# Mutating a minibinder against a PTS EIIA domain

The starting design is an 82-residue helical minibinder that rests its first and third helices against a PTS EIIA type-1 domain-containing protein from Lactobacillaceae. Every structure and binding effect described here is computed, and none is measured.

Target sequence: MMKLFQRKRTVTLAAPVNGMYVDLRKASETAITAGFAVEPMEGEIHAPIAGQITAVTAQTVTIAADFGCDYLVQIGDLTANLDDQVVNWQVAVGDAVSADVILANVSIDAIHAANQSALVTCGLIGKQAADFEISQTGLISQGNQLATLKIKA

Starting binder sequence: SIEDLSVEELEELLYPYFPLRDILESLAERGLLNTEEYAFYKEFNSPEIKRLARKVFAVYIRKKKERERRERGEGPGHHHHQ

Folding the sequences together gives this model.
């Protein structure tokens, strides 16, 4: 049996925003099965992976990427009901995005004034990764490779 | 000014900020702060203090990215034009 044809499907996720790494377990309820969070120190949110935008809600976008995998980017706690004056998405359903494209402008001041979380959470949804590894913690620059996932065929 | 601080000096300001914030939050959530300590926690988490921390972080990131660019030799860094 030749293993070449079960080659590992490796996906990397970039930090979507400048800030501090936060373990996914500290994020509020989320659909993300493998991912991370960043406490944002700036309000410009970028795509962590290339793909196509397939859903946009008030506080989330979904990126359909390689290997039939969907990735979520979530701004804050969904129960906060942040609106488009606070989370200003720069993308729409159907858009193709590359990694590091601007997805949103977020008013961190407004979120904090309302005593809400601005935590930016992103990762895989809809399936489980075969493997997941964080490559950097602490102070994070947007665009740094932050996570590696292995996807089953 | 904040702009005059080195990357290292900015890290010395930023690294303690996040753990202290987490400690205060954990103690507050567990009801372990007395009245004066809780007042300090609320002031420490004011939008004004958070905004100052973001200002410091912005300078750090700009200087960190510039240092990384020089270390990688991006742009005309292998040419001596100056």
């Amino acid at each position: 049996m030749m293993k070449l044809f079960q080659r590992k499907r490796t996906v990397t996720l970039a930090a979507p925003v400048n800030g501090m790494y936060v373990d996914l377990r500290k994020a509020s309820e989320t659909a993300i099965t493998a991912g991370f969070a960043v406490e944002p120190m700036e309000g410009e949110i970028h795509a962590p992976i290339a793909g196509q935008i397939t859903a946009v809600t008030a506080q989330t976008v979904t990126i359909a990427a390689d290997f039939g995998c969907d990735y979520l980017v979530q701004i804050g706690d969904l129960t906060a009901n942040l609106d488009d004056q606070v989370v200003n998405w720069q993308v729409a359903v159907g858009d193709a995005v590359s990694a590091d494209v601007i997805l949103a402008n977020v008013s961190i001041d407004a979120i904090h004034a309302a005593n809400q979380s601005a935590l930016v959470t992103c990762g895989l949804i809809g399936k489980q990764a075969a493997d997941f590894e964080i490559s950097q913690t602490g102070l994070i620059s947007q665009g740094n490779q932050l996570a590696t996932l292995k996807i089953k065929a | 000014s904040i702009e005059d601080l080195s990357v290292e000096e900015l890290e010395e300001l930023l690294y303690p900020y996040f753990p202290l914030r987490d400690i205060l939050e954990s103690l507050a959530e567990r009801g372990l702060l007395n009245t004066e300590e809780y007042a300090f926690y609320k002031e420490f988490n004011s939008p004004e203090i958070k905004r100052l921390a973001r200002k410091v972080f912005a300078v750090y990131i700009r200087k960190k990215k510039e240092r990384e660019r020089r270390e990688r030799g991006e742009g005309p860094g292998h040419h001596h034009h100056q």

On binder helix 1, L14, Y15 and F18 touch target L139. F18 also meets target M20 and M41, while R21 forms a salt bridge with target E39. On helix 3, R51 and R54 pair with target D109, K50 lies against target H112, and F57, Y60 and I61 cover target loops around N18, M41, L139 and S141.

Each round mutates the running best and is compared with it. Residues belong to the binder unless marked as the target's.

## Round 1: A39E/A58R

Is predicted binding lost with A39E/A58R?

Result: Yes, it declines, and the starting design stays. Position 39 on helix 2 makes no lasting target contact as either residue. On helix 3, A58 only grazes target E42, whereas R58 packs against it. That added contact does not explain the decline, and neither mutation can be blamed alone.

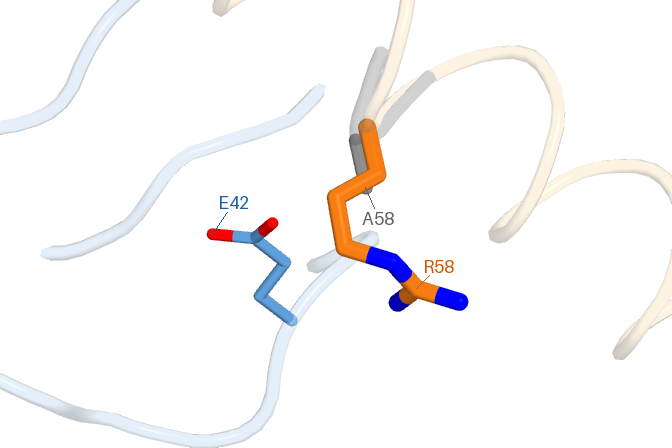
A58R beside target E42, with the old side chain gray, the new one orange and target residues blue. Only one of the repeated predictions is pictured each time, with dashes for its possible hydrogen bonds; the text follows the consensus of the predictions, so the two can differ.

## Round 2: A28V

Does A28V reduce the binder's modelled hold on the target?

Result: Yes, sharply. A28 on helix 1 has no stable target contact, yet the variant cannot be placed reliably. Branched valine may disturb the binder's own helix or packing.

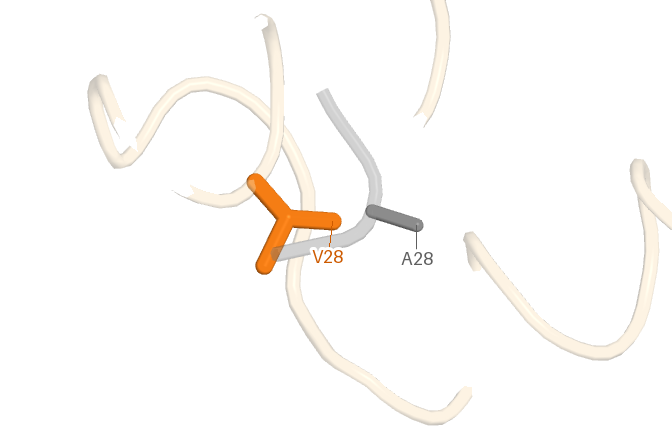
A28V laid onto the earlier design's pose, with no target residue near enough to draw.

## Round 3: I61A

What is the predicted verdict on I61A?

Result: Detrimental. I61 on helix 3 rests against target N18 and S141, and with alanine the pose becomes uncertain. A methyl group is probably too short to reach these loops.

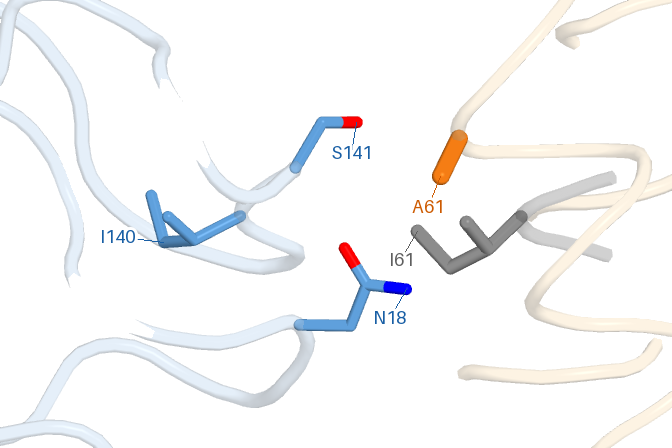
I61A with target N18, I140 and S141.

## Round 4: Y60F

Is binding expected to fall with Y60F?

Result: Yes, steeply, and no reliable pose emerges. Y60 on helix 3 lies against target L139. Phenylalanine keeps the ring, so that contact does not explain why removing the hydroxyl costs so much.

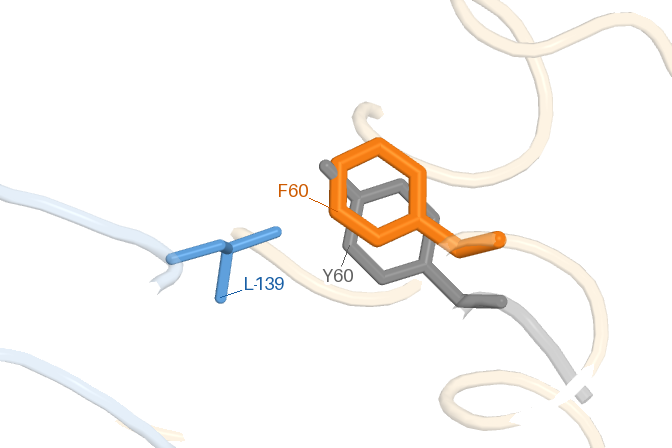
Y60F beside target L139.

## Round 5: D22L

Does D22L loosen the predicted hold?

Result: No, the hold becomes much firmer, and this is the new running best. D22 on helix 1 only brushes target K26, while L22 packs against target E39. Removing a negative charge near that glutamate and adding nonpolar surface plausibly both help.

The pose shifts. Y17 gains target M41, and F18 gains target G19 and E39. Y15 leaves target L139, and the salt bridges from R21 and R51 disappear.

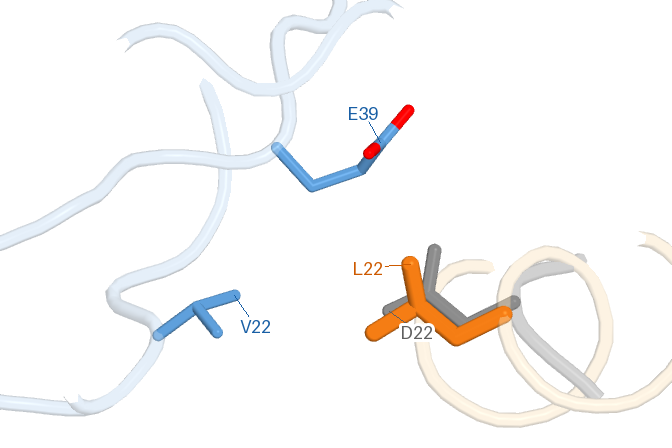
D22L with target V22 and E39, the old binder laid onto the new pose.

## Round 6: L14I/F18T

How does L14I/F18T fare in the prediction?

Result: It is detrimental. Both sites lie on helix 1, and I14 keeps leucine's contact with target L139. F18 spans target G19, M20, E39, M41 and L139, but T18 reaches only M20 and E39, hydrogen bonding to the latter. The pose shifts, restoring the R21 and R51 salt bridges while R21 loses target H112. Losing the broad ring is the likelier cause, though it is not isolated.

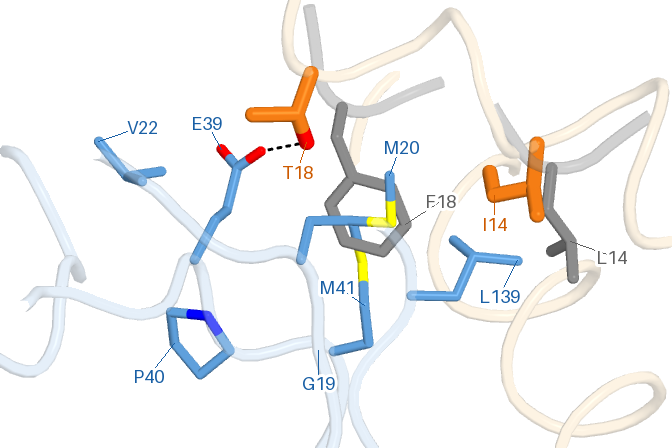
L14I/F18T with target G19, M20, E39, M41 and L139.

## Round 7: F18Y/N45D/P76H

Does predicted binding drop with F18Y/N45D/P76H?

Result: Yes, greatly, leaving no dependable pose. The mutations add a hydroxyl to the closely packed F18, put a charge where N45 on helix 2 grazes target H112, and replace a loop proline with no steady target contact. Their effects cannot be separated here.

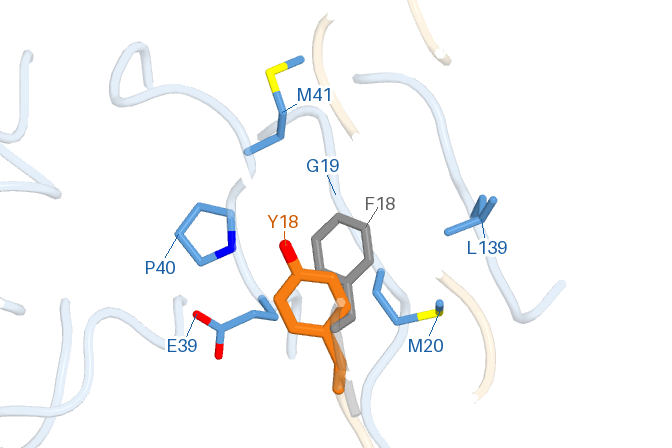
F18Y with target G19, M20, E39, M41 and L139.

## Round 8: Y15W/F57V

Does Y15W/F57V weaken the modelled grip?

Result: Yes, severely, and the pose is uncertain. Y15 on helix 1 touches target M20, and F57 on helix 3 covers target N18, G19 and M41. Tryptophan could crowd the first site, or valine could leave a gap at the second.

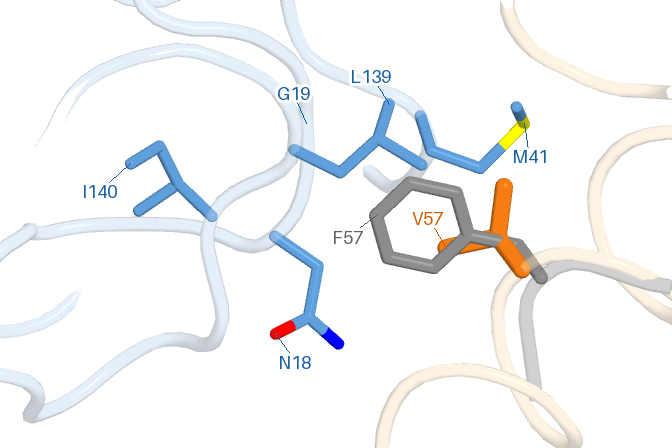
F57V laid onto the earlier design's pose, with target N18, G19 and M41.

## Round 9: R54Y

What is the computed verdict on R54Y?

Result: Strongly detrimental. R54 on helix 3 packs against target M41 and E42, hydrogen bonds to the M41 backbone and pairs with target D109. Y54 keeps only the packing, and Y38 loses target N115. A flexible, positive side chain seems to suit these acidic surroundings better than a ring.

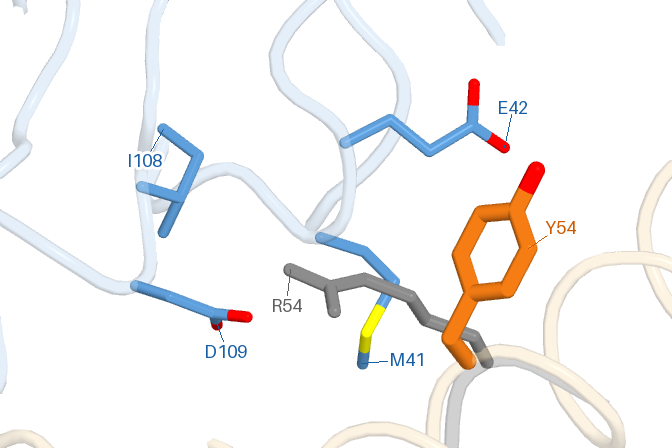
R54Y with target M41, E42, I108 and D109.

## Round 10: N45Y

Is predicted binding lost with N45Y?

Result: Yes, it falls a long way. N45 on helix 2 makes only glancing contact with target H112, and the tyrosine variant has no trustworthy pose. There may be too little room for a ring.

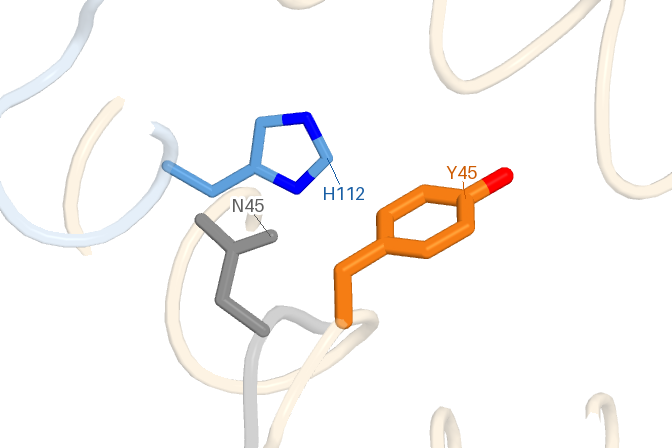
N45Y beside target H112.

## Round 11: A53E

Does A53E reduce the expected hold?

Result: Yes, drastically, and the binder's placement is unclear. A53 on helix 3 sits against target M41. Glutamate probably pays heavily for bringing a charge to this nonpolar side chain.

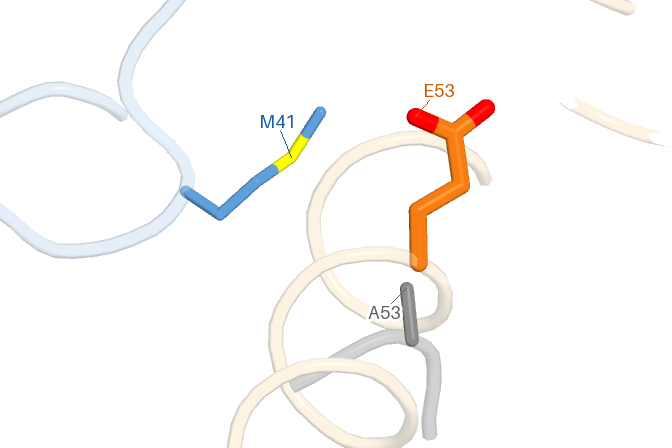
A53E beside target M41.

## Round 12: E25M/K65S

What is the predicted verdict on E25M/K65S?

Result: Beneficial, so the pair joins the running best. E25 on helix 1 sits near the like charge of target E39, whereas M25 packs against target H112, N115 and Q116. On helix 3, S65 gives up lysine's hydrogen bond to target S141.

R21 regains its salt bridge with target E39 and bonds to the target P40 backbone, and Y41 bonds to target N115. Hydrogen bonds from R21 to target H112 and from R54 to target M41 are lost. Relieved repulsion and new packing at position 25 could explain the gain, but neither mutation is tested alone.

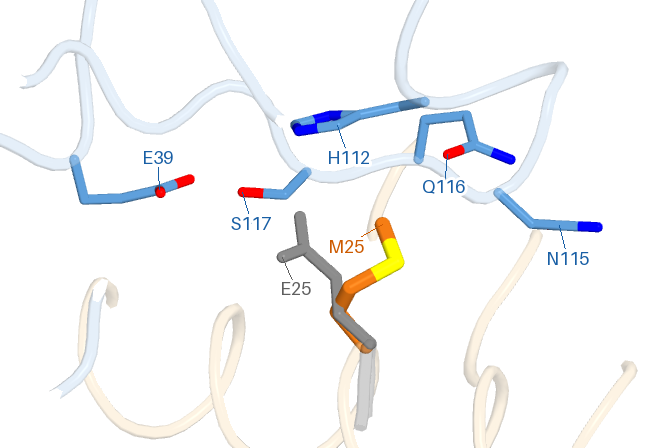
E25M with target E39, H112, N115, Q116 and S117.

## Round 13: F18Y/S65K

Is binding computed to decline with F18Y/S65K?

Result: Yes, steeply, with no reliable pose. S65 has no lasting target contact, and lysine there was tolerated earlier. Suspicion therefore falls on the hydroxyl added where F18 meets target G19, M20 and M41, though this pair cannot settle it.

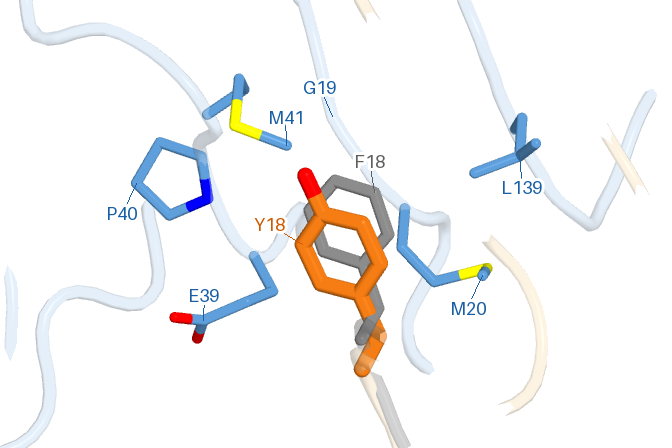
F18Y with target G19, M20, E39, M41 and L139.

## Round 14: A58R

Does A58R alone loosen the modelled hold?

Result: No, the hold is about the same, and the mutation is not kept. A58 has no steady target contact, while R58 packs against target E42 and forms a salt bridge with it. Y41 loses its packing on target N115. The charge pair may gain little over interacting with water.

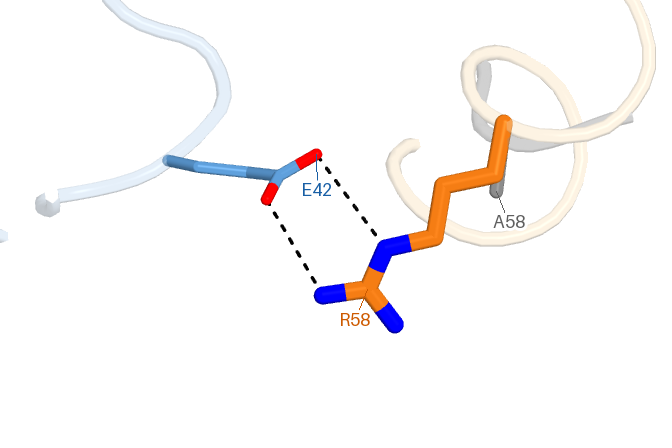
A58R beside target E42.

## Round 15: Y15L/A53F/S65K

How does Y15L/A53F/S65K fare in the prediction?

Result: It is beneficial and becomes the running best. Position 15 trades target M20 for target L139, a natural nonpolar partner for leucine. F53 keeps alanine's contact with target M41, offering a ring to the methionine, and K65 just brushes target S141. M25 loses its packing on target H112 and N115, as does Y41 on N115. Better nonpolar fit may be responsible, but no single mutation earns the credit.

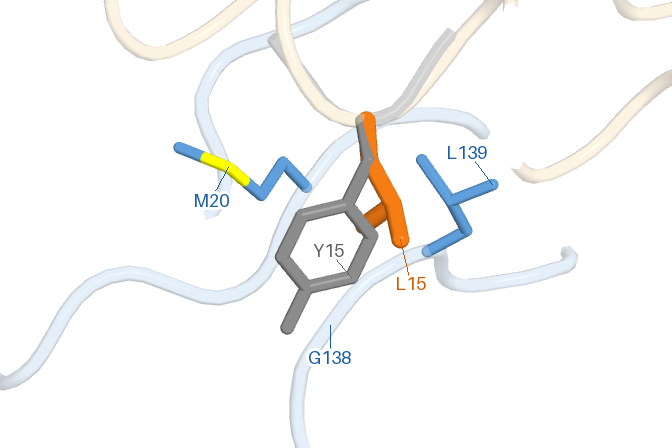
Y15L with target M20, G138 and L139.

## Round 16: F18Y

Is predicted binding lost with F18Y alone?

Result: Yes, it declines sharply. Y18 keeps target M20, E39, M41 and L139 but loses target G19. Elsewhere, R21 loses target H112, M25 loses target Q116, and K42 loses its bond to the target A113 backbone. The hydroxyl alone is enough to do harm, perhaps by unseating the ring, and could account for rounds 7 and 13.

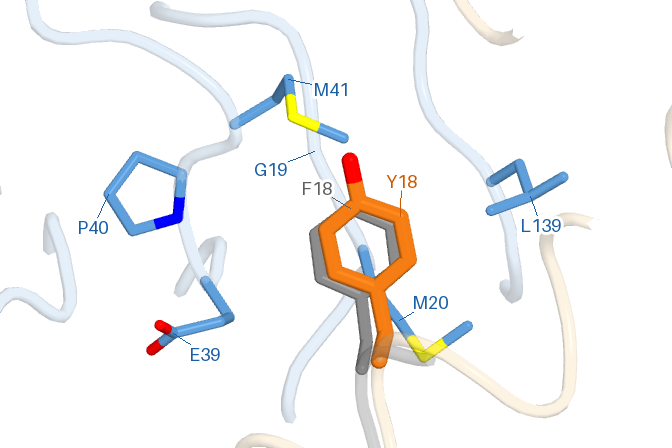
F18Y with target G19, M20, E39, M41 and L139.

## Round 17: F18Y/L33M/N45D

Does F18Y/L33M/N45D weaken the expected hold?

Result: Yes, greatly. Y18 loses target G19 and E39, loop position 33 makes no steady contact either way, and D45 only grazes target H112, where N45 packed. R54 gains a salt bridge with target D109, but R21 loses contacts with target E39 and P40. F18Y could explain the fall, with the other mutations' shares unknown.

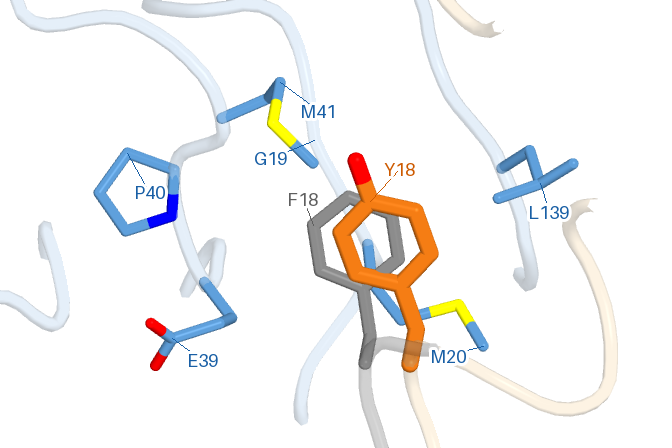
F18Y with target G19, M20, E39, M41 and L139.

## What this target wants from a binder

The best design comes from round 15 and carries Y15L, D22L, E25M and A53F, with position 65 back to lysine. It is predicted to bind far better than the start, with a confidently modelled interface.

Final binder sequence: SIEDLSVEELEELLLPYFPLRLILMSLAERGLLNTEEYAFYKEFNSPEIKRLFRKVFAVYIRKKKERERRERGEGPGHHHHQ

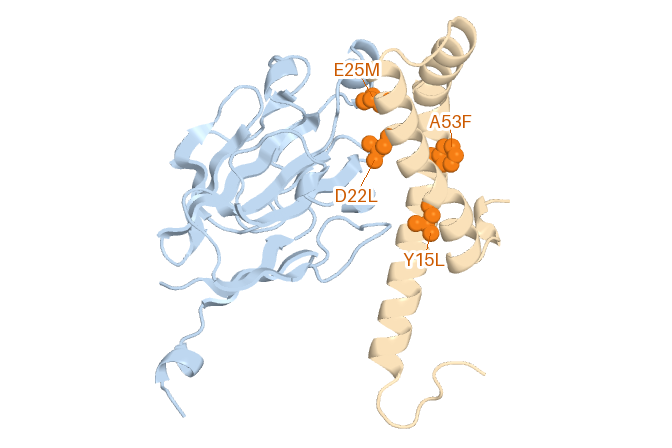
The final complex, with the target pale blue, the binder pale orange and side chains that differ from the start as orange spheres.

The predictions favor nonpolar coverage of target G19, M20, M41 and L139. Phenylalanine at binder position 18 is central, with F53 and F57 also meeting target M41, and L14, L15 and Y60 meeting target L139. Position 60 prefers tyrosine to phenylalanine, and position 61 isoleucine to alanine.

Near target E39, they favor uncharged, nonpolar side chains in place of acids: leucine at 22 and, less certainly, methionine at 25. Polar contacts complete the interface. R21 pairs with target E39, K50 pairs with target D109, and Y38, Y41 and K42 hydrogen bond to target N115. Arginine suits position 54, although in the best design it only packs against target M41 and E42.

The predictions argue against tyrosine at 18, 45 or 54, glutamate at 53 and valine at 28. An extra salt bridge, such as that from R58 to target E42, need not improve predicted binding.